The target was BAG family molecular chaperone regulator 1-like from Comatulida, possibly a single domain of it.

Target sequence: MDLIILHCQCKHKISVDNTEGNDLTVLDLKHAAANATNVPVESQKLIFKGKSLNDPSQLLQEVGLKNGSKVMLIGKKVDIEADVNFKKIKDIEKKTADFEKKQLEIQEEIQGIQKGFLPDDLVADALKRLQKRLAVCQEEFMRLLEQLDTLSIGENHMVIRSKRKATVQVIQGRLDFNDSLDKKIIDFSQP

Starting minibinder sequence: PSIEEKLQIVHDIEQGLKILELQINEYRNGLENGTKSEEEMEEVRQNIIWFAGWIIEEIEKLQ

Modelled complex:
């Protein structure tokens, strides 16, 4: 459903959808408006035809919303791009991606050794260097988790708190992958 | 309502006035430039009425 959000001095053309393809709710509209305007869901007041939309479970068609409807949004936006914590999280995401690339290079080299692409007299030294490179990756991912844990993010910054949670989950997945690569080296090294 | 609640209502009214001004400017531009159909102009006019009504209701809460 395509709607127009009026917020401050701006018009925002948005598309409201959900993952299930079911009937759309006021809550679905609030999420789409938050993405377009940076007004947190919990801070939004939505007004349609002079009426406040107070029930998050109410269907948009029951309210009378249709394509091209104008909805007034009252609420204070957050400047996510200028937020110090958001900038720190973005820097951590970049470092995570850089070390993920290093892990994939290590995986490729392990696979080459498993396929016999390296002379047998060179394998032991190569595996030892790969283990050292994995330890560097693990140390960096642990350091990044500590940095995320120390961020002071206000309770009302739901978008930034959600981004931190997502980034923690990504890094923990990278640590699990790191352990799996280390196990492959250990298993290959045993008689 | 508390003083803090009244201050929030005033802030909401101020935001609503900005939106109302945006709609009035859209209506004025439609008159000056002839860029809107009669139906589109009537829709803008009706939206102005609805937003003004909402602002009045918010003002009434300040009592």
């Amino acid at each position: 459903m395509d709607l127009i959000i009026l917020h401050c001095q701006c018009k925002h053309k948005i598309s409201v959808d959900n993952t299930e393809g079911n009937d759309l709710t006021v809550l679905d509209l609030k999420h789409a408006a938050a993405n377009a305007t940076n007004v947190p869901v919990e801070s939004q007041k939505l007004i349609f035809k002079g009426k406040s939309l107070n029930d998050p479970s109410q269907l948009l068609q029951e309210v009378g919303l249709k394509n091209g409807s104008k909805v007034m949004l009252i609420g204070k936006k957050v400047d996510i791009e200028a937020d110090v914590n958001f900038k720190k999280i973005k820097d951590i995401e970049k470092k995570t991606a850089d070390f993920e690339k290093k892990q994939l290079e290590i995986q490729e080299e392990i696979q080459g050794i498993q396929k016999g692409f390296l002379p047998d007299d060179l394998v032991a030294d190569a595996l030892k260097r790969l283990q050292k490179r994995l330890a560097v990756c693990q140390e960096e991912f642990m350091r990044l988790l500590e940095q995320l844990d120390t961020l002071s993010i206000g309770e009302n910054h739901m978008v930034i708190r959600s981004k931190r949670k997502a980034t923690v989950q990504v890094i923990q997945g990278r640590l699990d992958f790191n352990d799996s690569l280390d196990k492959k080296i250990i298993d290959f090294s045993q008689p | 309502p508390s003083i803090e609640e009244k201050l929030q209502i005033v802030h909401d009214i101020e935001q609503g006035l900005k939106i109302l001004e945006l709609q009035i400017n859209e209506y004025r531009n439609g008159l000056e430039n002839g860029t809107k159909s009669e139906e589109e102009m009537e829709e803008v006019r009706q939206n102005i009425i609805w937003f003004a009504g909402w602002i009045i209701e918010e003002i009434e809460k300040l009592q």

All structures and binding effects below were predicted computationally, and none was measured.

## Variant 1: I19M, W50Q

The model suggested that I19M with W50Q severely hindered recognition of the target. In the starting design, the first reference, I19 on binder helix 1 packed against target strand residues L6, H7 and M72, while W50 on helix 2 lay against the target's loop residue K49. The variant could not be placed with confidence. A flexible methionine may have fitted less snugly than branched isoleucine, but either swap could have been responsible.

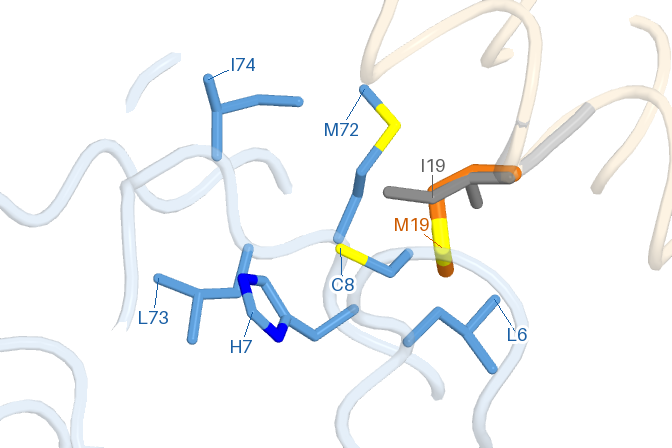
I19M, laid onto the reference pose near target L6, H7 and M72, with the old side chain gray, the new one orange and target residues blue. Throughout, dashed lines are the polar contacts of just the one model drawn; the text follows the consensus of the predictions, so the two can differ.

## Variant 2: D12R, K18E

With D12R and K18E introduced on helix 1, predicted affinity fell sharply. Binder D12 had formed a salt bridge with target K45. Arginine still touched K45 and I74, but put like charges together. Binder E18 rested against target Q9 without the backbone hydrogen bond that K18 had made. Both losses plausibly contributed.

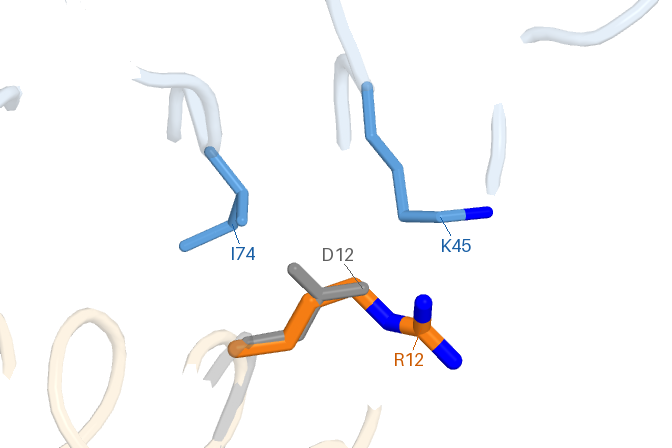
D12R beside target K45 and I74.

## Variant 3: I19Y, W50D, E57L

The variant carrying I19Y, W50D and E57L seemed, in the model, to bind far less strongly than the reference. No reliable pose emerged. Tyrosine may have been too bulky for the space I19 occupied against target L6, H7 and M72. However, the binder also lost the tryptophan beside target K49 and a glutamate that grazed target G50, so the cause stayed open.

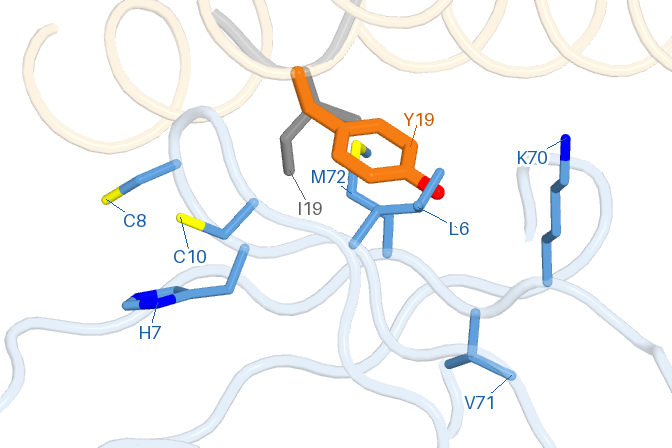
I19Y, laid onto the reference pose near target L6, H7 and M72.

## Variant 4: Q15E, L22K, Q23N

My guess from the prediction was that Q15E, L22K and Q23N greatly weakened binding. On helix 1, Q15 had packed on target I74 and hydrogen-bonded to the G75 backbone, L22 had covered target Q9 and C10, and Q23 had touched target L6. The new pose was uncertain. Glutamate lacks glutamine's amide hydrogen donor, and lysine brought a positive charge near target K11, either of which could have hurt.

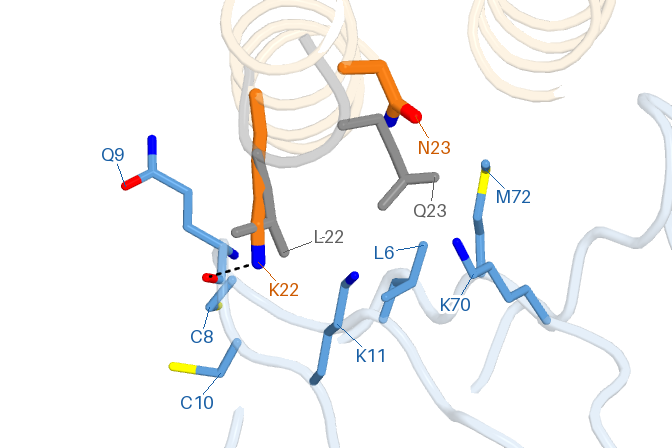
L22K and Q23N near target L6, Q9, C10 and K11.

## Variant 5: I19T, K61E

The model suggested that I19T with K61E hindered recognition. Binder T19 kept target L6 and M72, lost H7 and hydrogen-bonded to the C8 backbone, while binder Q15 also picked up C8. Position 61 on helix 2 had no steady contact either way. I inferred that the new polar bonds did not repay the lost hydrophobic bulk, although an effect of the charge reversal could not be excluded.

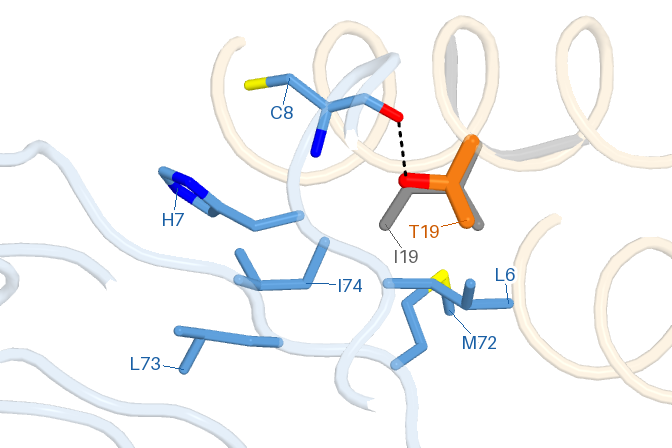
I19T among target L6, H7, C8 and M72.

## Variant 6: I19T, E26F

With I19T and E26F introduced, modelled affinity dropped steeply, and the binder had no dependable pose. E26 on helix 1 had formed salt bridges with target K11 and K70, which phenylalanine cannot make. Since I19T had done less badly alongside K61E, removing this acid probably added to the damage.

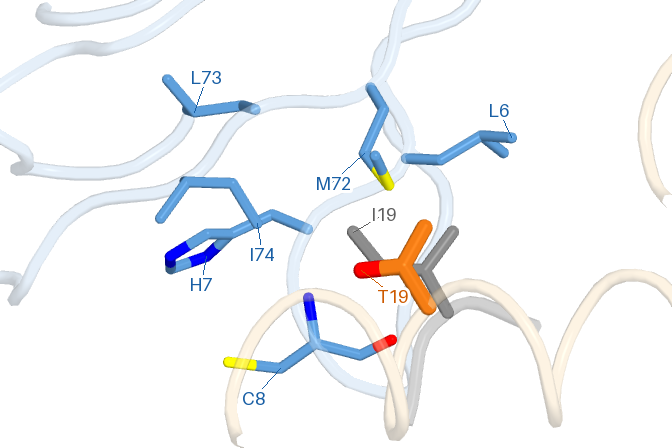
I19T near target L6, H7 and M72.

## Variant 7: W50M, F51L

The W50M, F51L variant appeared to bind much more weakly than the reference in the prediction. On helix 2, W50 had leaned on target K49, and F51 on target L6 and M72. The replacements were hydrophobic but smaller and not aromatic, and the model found no convincing placement. Thinner cover of the target's nonpolar strand surface was one possible cause.

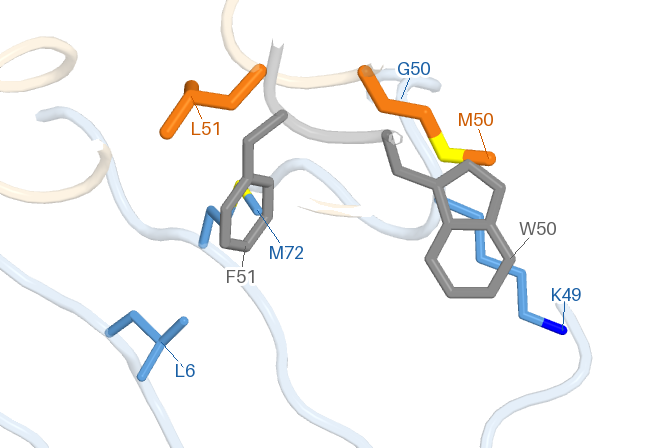
W50M and F51L near target L6, K49 and M72.

## Variant 8: L22I, E26A

I read the prediction as L22I and E26A weakening binding severely. The pose was unresolved. Alanine could not replace the salt bridges from binder E26 to target K11 and K70. Isoleucine kept the size of binder L22 but branches nearer the backbone, which may have altered the fit against target Q9 and C10.

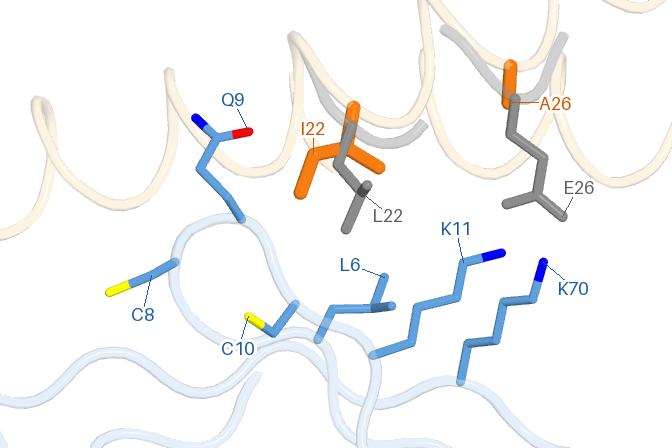
L22I and E26A near target Q9, C10, K11 and K70.

## Variant 9: E26S, F51M

Modelling suggested that E26S with F51M impaired recognition. Binder S26 only brushed target K11, and the salt bridges were gone. Binder M51 held target M72 but not L6. Elsewhere, binder N47 gained contact with M72, and binder W54 lost target G50. Poorer charge pairing and reduced packing both offered explanations.

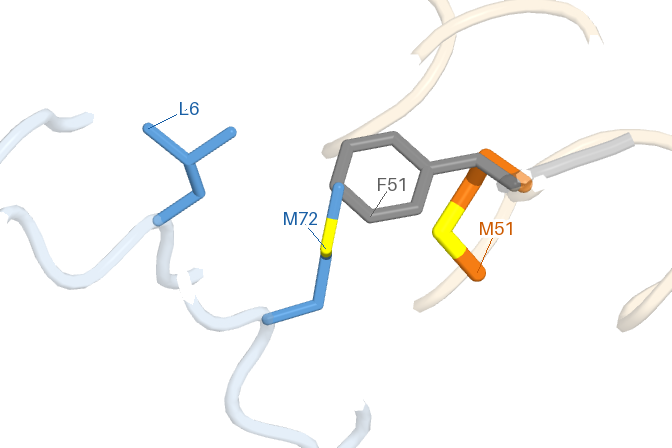
F51M beside target L6 and M72.

## Variant 10: I13V, W50D

With I13V and W50D introduced, predicted affinity rose, and this variant became the reference. Position 13 on helix 1 had no steady target contact before or after. Binder D50 packed against target K49, as tryptophan had. An acid could suit that lysine, but no salt bridge appeared, so the contacts did not explain the gain. The result also suggested that W50D alone had not caused the drop in variant 3.

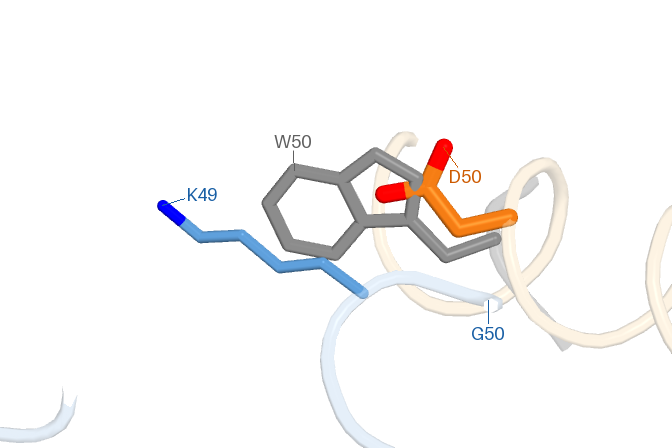
W50D beside target K49 and G50.

## Variant 11: E21Y, E26D, D50S

The E21Y, E26D, D50S variant seemed to bind about as strongly as the reference in the model, and was not kept. Binder D26 preserved the salt bridges with target K11 and K70, suggesting that charge mattered more than length there. On helix 1, Y21 gave up the hydrogen bond from E21 to target Q9. Binder S50 still touched target K49, so a charge at that position looked dispensable.

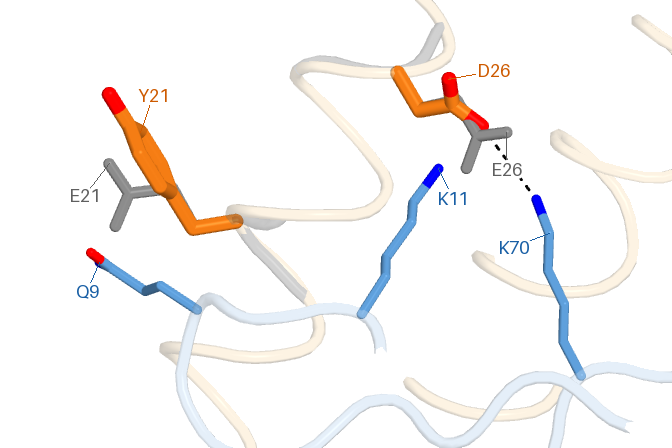
E26D and E21Y near target Q9, K11 and K70.

## Variant 12: Q15W, D50T

My reading was that Q15W with D50T sharply weakened predicted binding. No trustworthy pose remained. Tryptophan may have crowded target I74 and disrupted the hydrogen bond from binder Q15 to the G75 backbone. Serine had seemed tolerable at binder position 50, which made Q15W the likelier cause, though branched threonine suits a helix poorly.

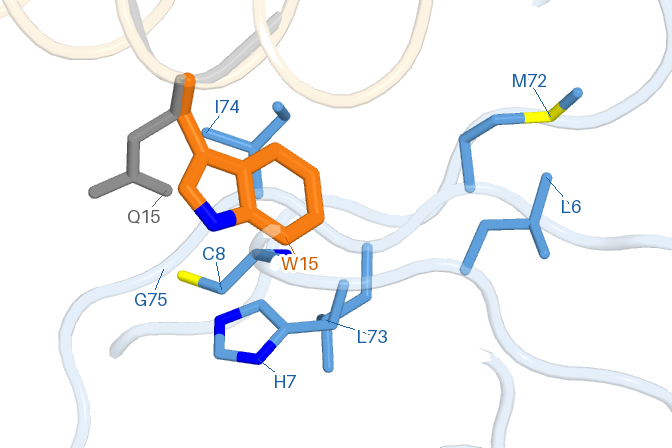
Q15W, laid onto the reference pose near target I74 and G75.

## Variant 13: L22N, F51Y

The model indicated that L22N with F51Y strongly hindered recognition. Binder L22 had packed on target L6, Q9 and C10, whereas N22 kept only Q9 and hydrogen-bonded to the C8 backbone. Binder Y51 retained target M72 but traded I47 for L6. Binder I19 lost target H7, E21 lost its bond to Q9, and E26 its salt bridge to K70. Adding polarity at these hydrophobic positions apparently unsettled helix 1.

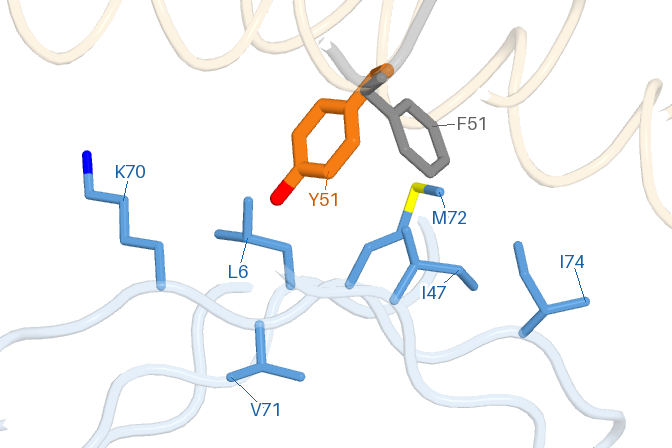
F51Y among target L6, I47 and M72.

## Variant 14: D12R, Q15N, Q23D

With D12R, Q15N and Q23D introduced, computed affinity fell a long way, and the placement was unreliable. Arginine again replaced the acid paired with target K45. The shorter N15 may not have reached the target's G75 backbone, and D23 put a charge where glutamine had touched target L6. Their separate costs were unknown.

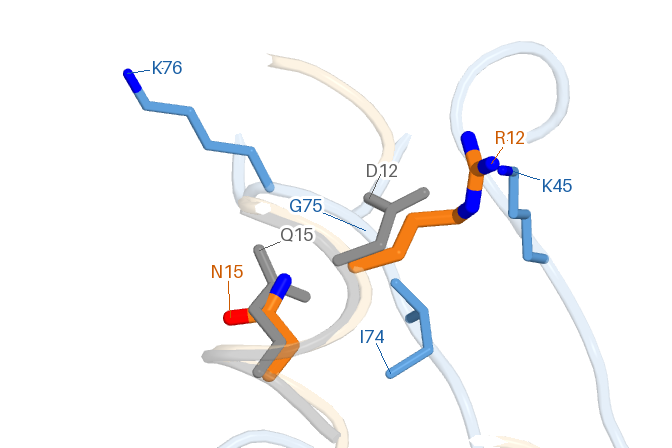
D12R and Q15N, laid onto the reference pose near target K45, I74 and G75.

## Variant 15: Q15R, L22A, E26M

The Q15R, L22A, E26M variant looked far weaker than the reference in predicted binding. The model could not settle on a pose. Along helix 1, the swaps replaced the amide bonded to target G75, shrank the side chain covering target L6, Q9 and C10, and removed the acid between target K11 and K70. Any of these might have sufficed.

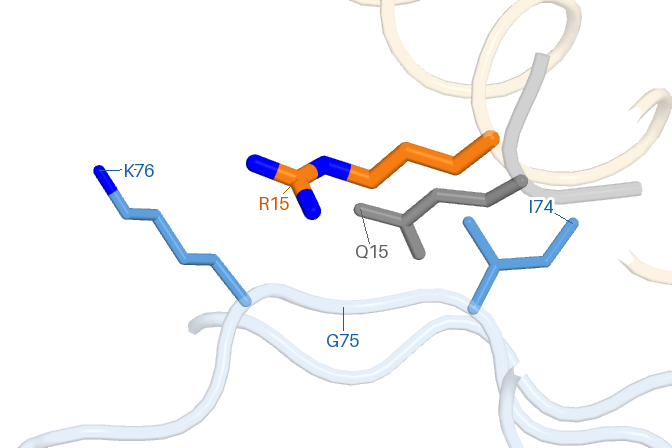
Q15R near target I74, G75 and K76.

## Variant 16: K18E, Q23K, D50E

My guess, going by the model, was that K18E, Q23K and D50E weakened binding greatly. Binder E18 lost the backbone hydrogen bond to target Q9, K23 touched target M72 instead of L6, and E50 stayed against target K49. Binder I19 and L22 lost target H7 and C10, respectively. Binder E58 gained a salt bridge to target K45, which apparently did not offset the looser helix 1.

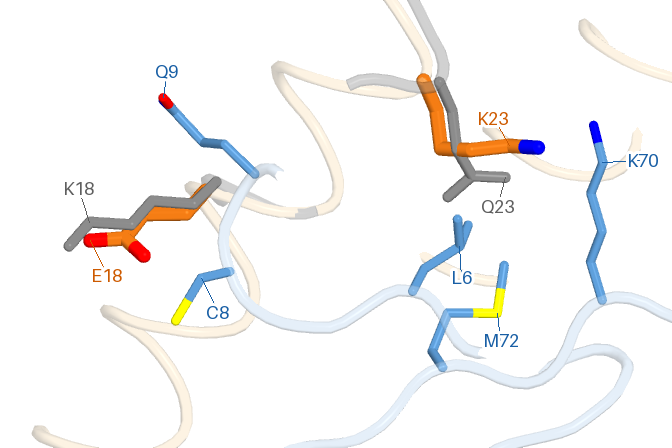
Q23K and K18E near target L6, C8, Q9 and M72.

## Variant 17: L22F, E57R

The model suggested that L22F with E57R enhanced recognition, and this variant became the reference. Binder F22 kept target L6 and Q9 and reached K11 in place of C10. On helix 2, R57 hydrogen-bonded to the backbone of target G50, where glutamate had lacked steady contact. A broad ring can lie along a lysine's hydrocarbon stem, and arginine is a long hydrogen donor, so either could have helped.

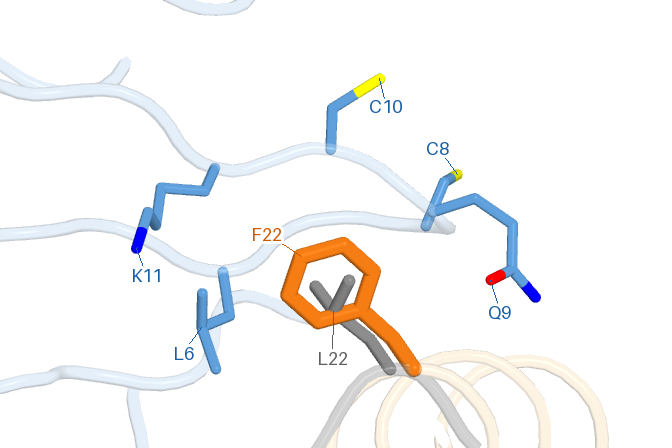
L22F against target L6, Q9, C10 and K11.

## Variant 18: H11F, K18S, N47E

With H11F, K18S and N47E introduced, predicted affinity rose, and the swaps were kept. On helix 1, F11 packed on target loop residues G75 and K76, where histidine had made no steady contact. Binder K18 had by now only skimmed target C8 and Q9, whereas S18 hydrogen-bonded to Q9, including through the backbone. On helix 2, E47 turned a glancing contact into a salt bridge with target K70. Binder Q23 lost target L6. No single swap could be credited.

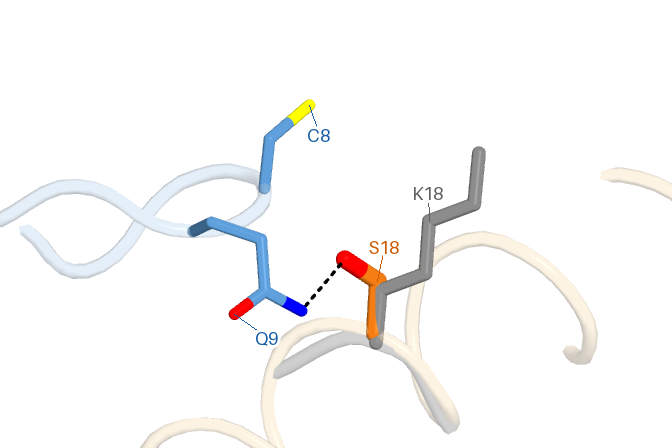
K18S beside target C8 and Q9.

## The resulting design

Variant 18 was the best overall, with a confidently modelled interface and far better predicted binding than the start. It carried H11F, I13V, K18S, L22F, N47E, W50D and E57R.

Final sequence: PSIEEKLQIVFDVEQGLSILEFQINEYRNGLENGTKSEEEMEEVRQEIIDFAGWIIREIEKLQ

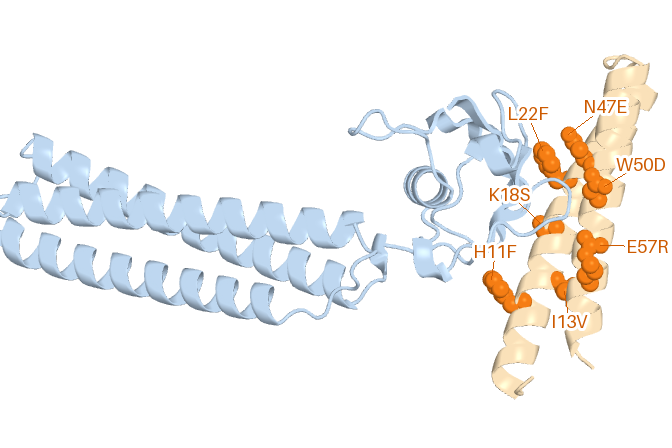
The final complex, with the target pale blue, the binder pale orange and side chains that differ from the start as orange spheres.

## What the predictions favored

Most swaps were tested in combination, so these preferences were inferences. The predictions favored hydrophobic cover of the target's strand surface at L6, I47, M72 and I74, supplied by binder I19, F22, F51 and W54. Every variant replacing I19 or F51 did worse, and W54 was never swapped.

Around this patch, they favored acids facing the target's lysines: binder D12 for K45, glutamate or aspartate at 26 for K11 and K70, and E47 for K70. At the target's loops, the best design used hydrogen bonds from binder Q15 to G75, S18 to Q9, W54 to S52 and R57 to G50, with F11 covering G75 and K76. Binder position 50, beside target K49, did not need a large ring, and aspartate or serine appeared acceptable.

The changes to avoid in the binder were arginine at 12, replacing Q15, glutamate at 18, small or polar residues at 22, and losing the acid at 26. New polar contacts did not rescue predicted binding in variants that also gave up hydrophobic packing at I19 or L22.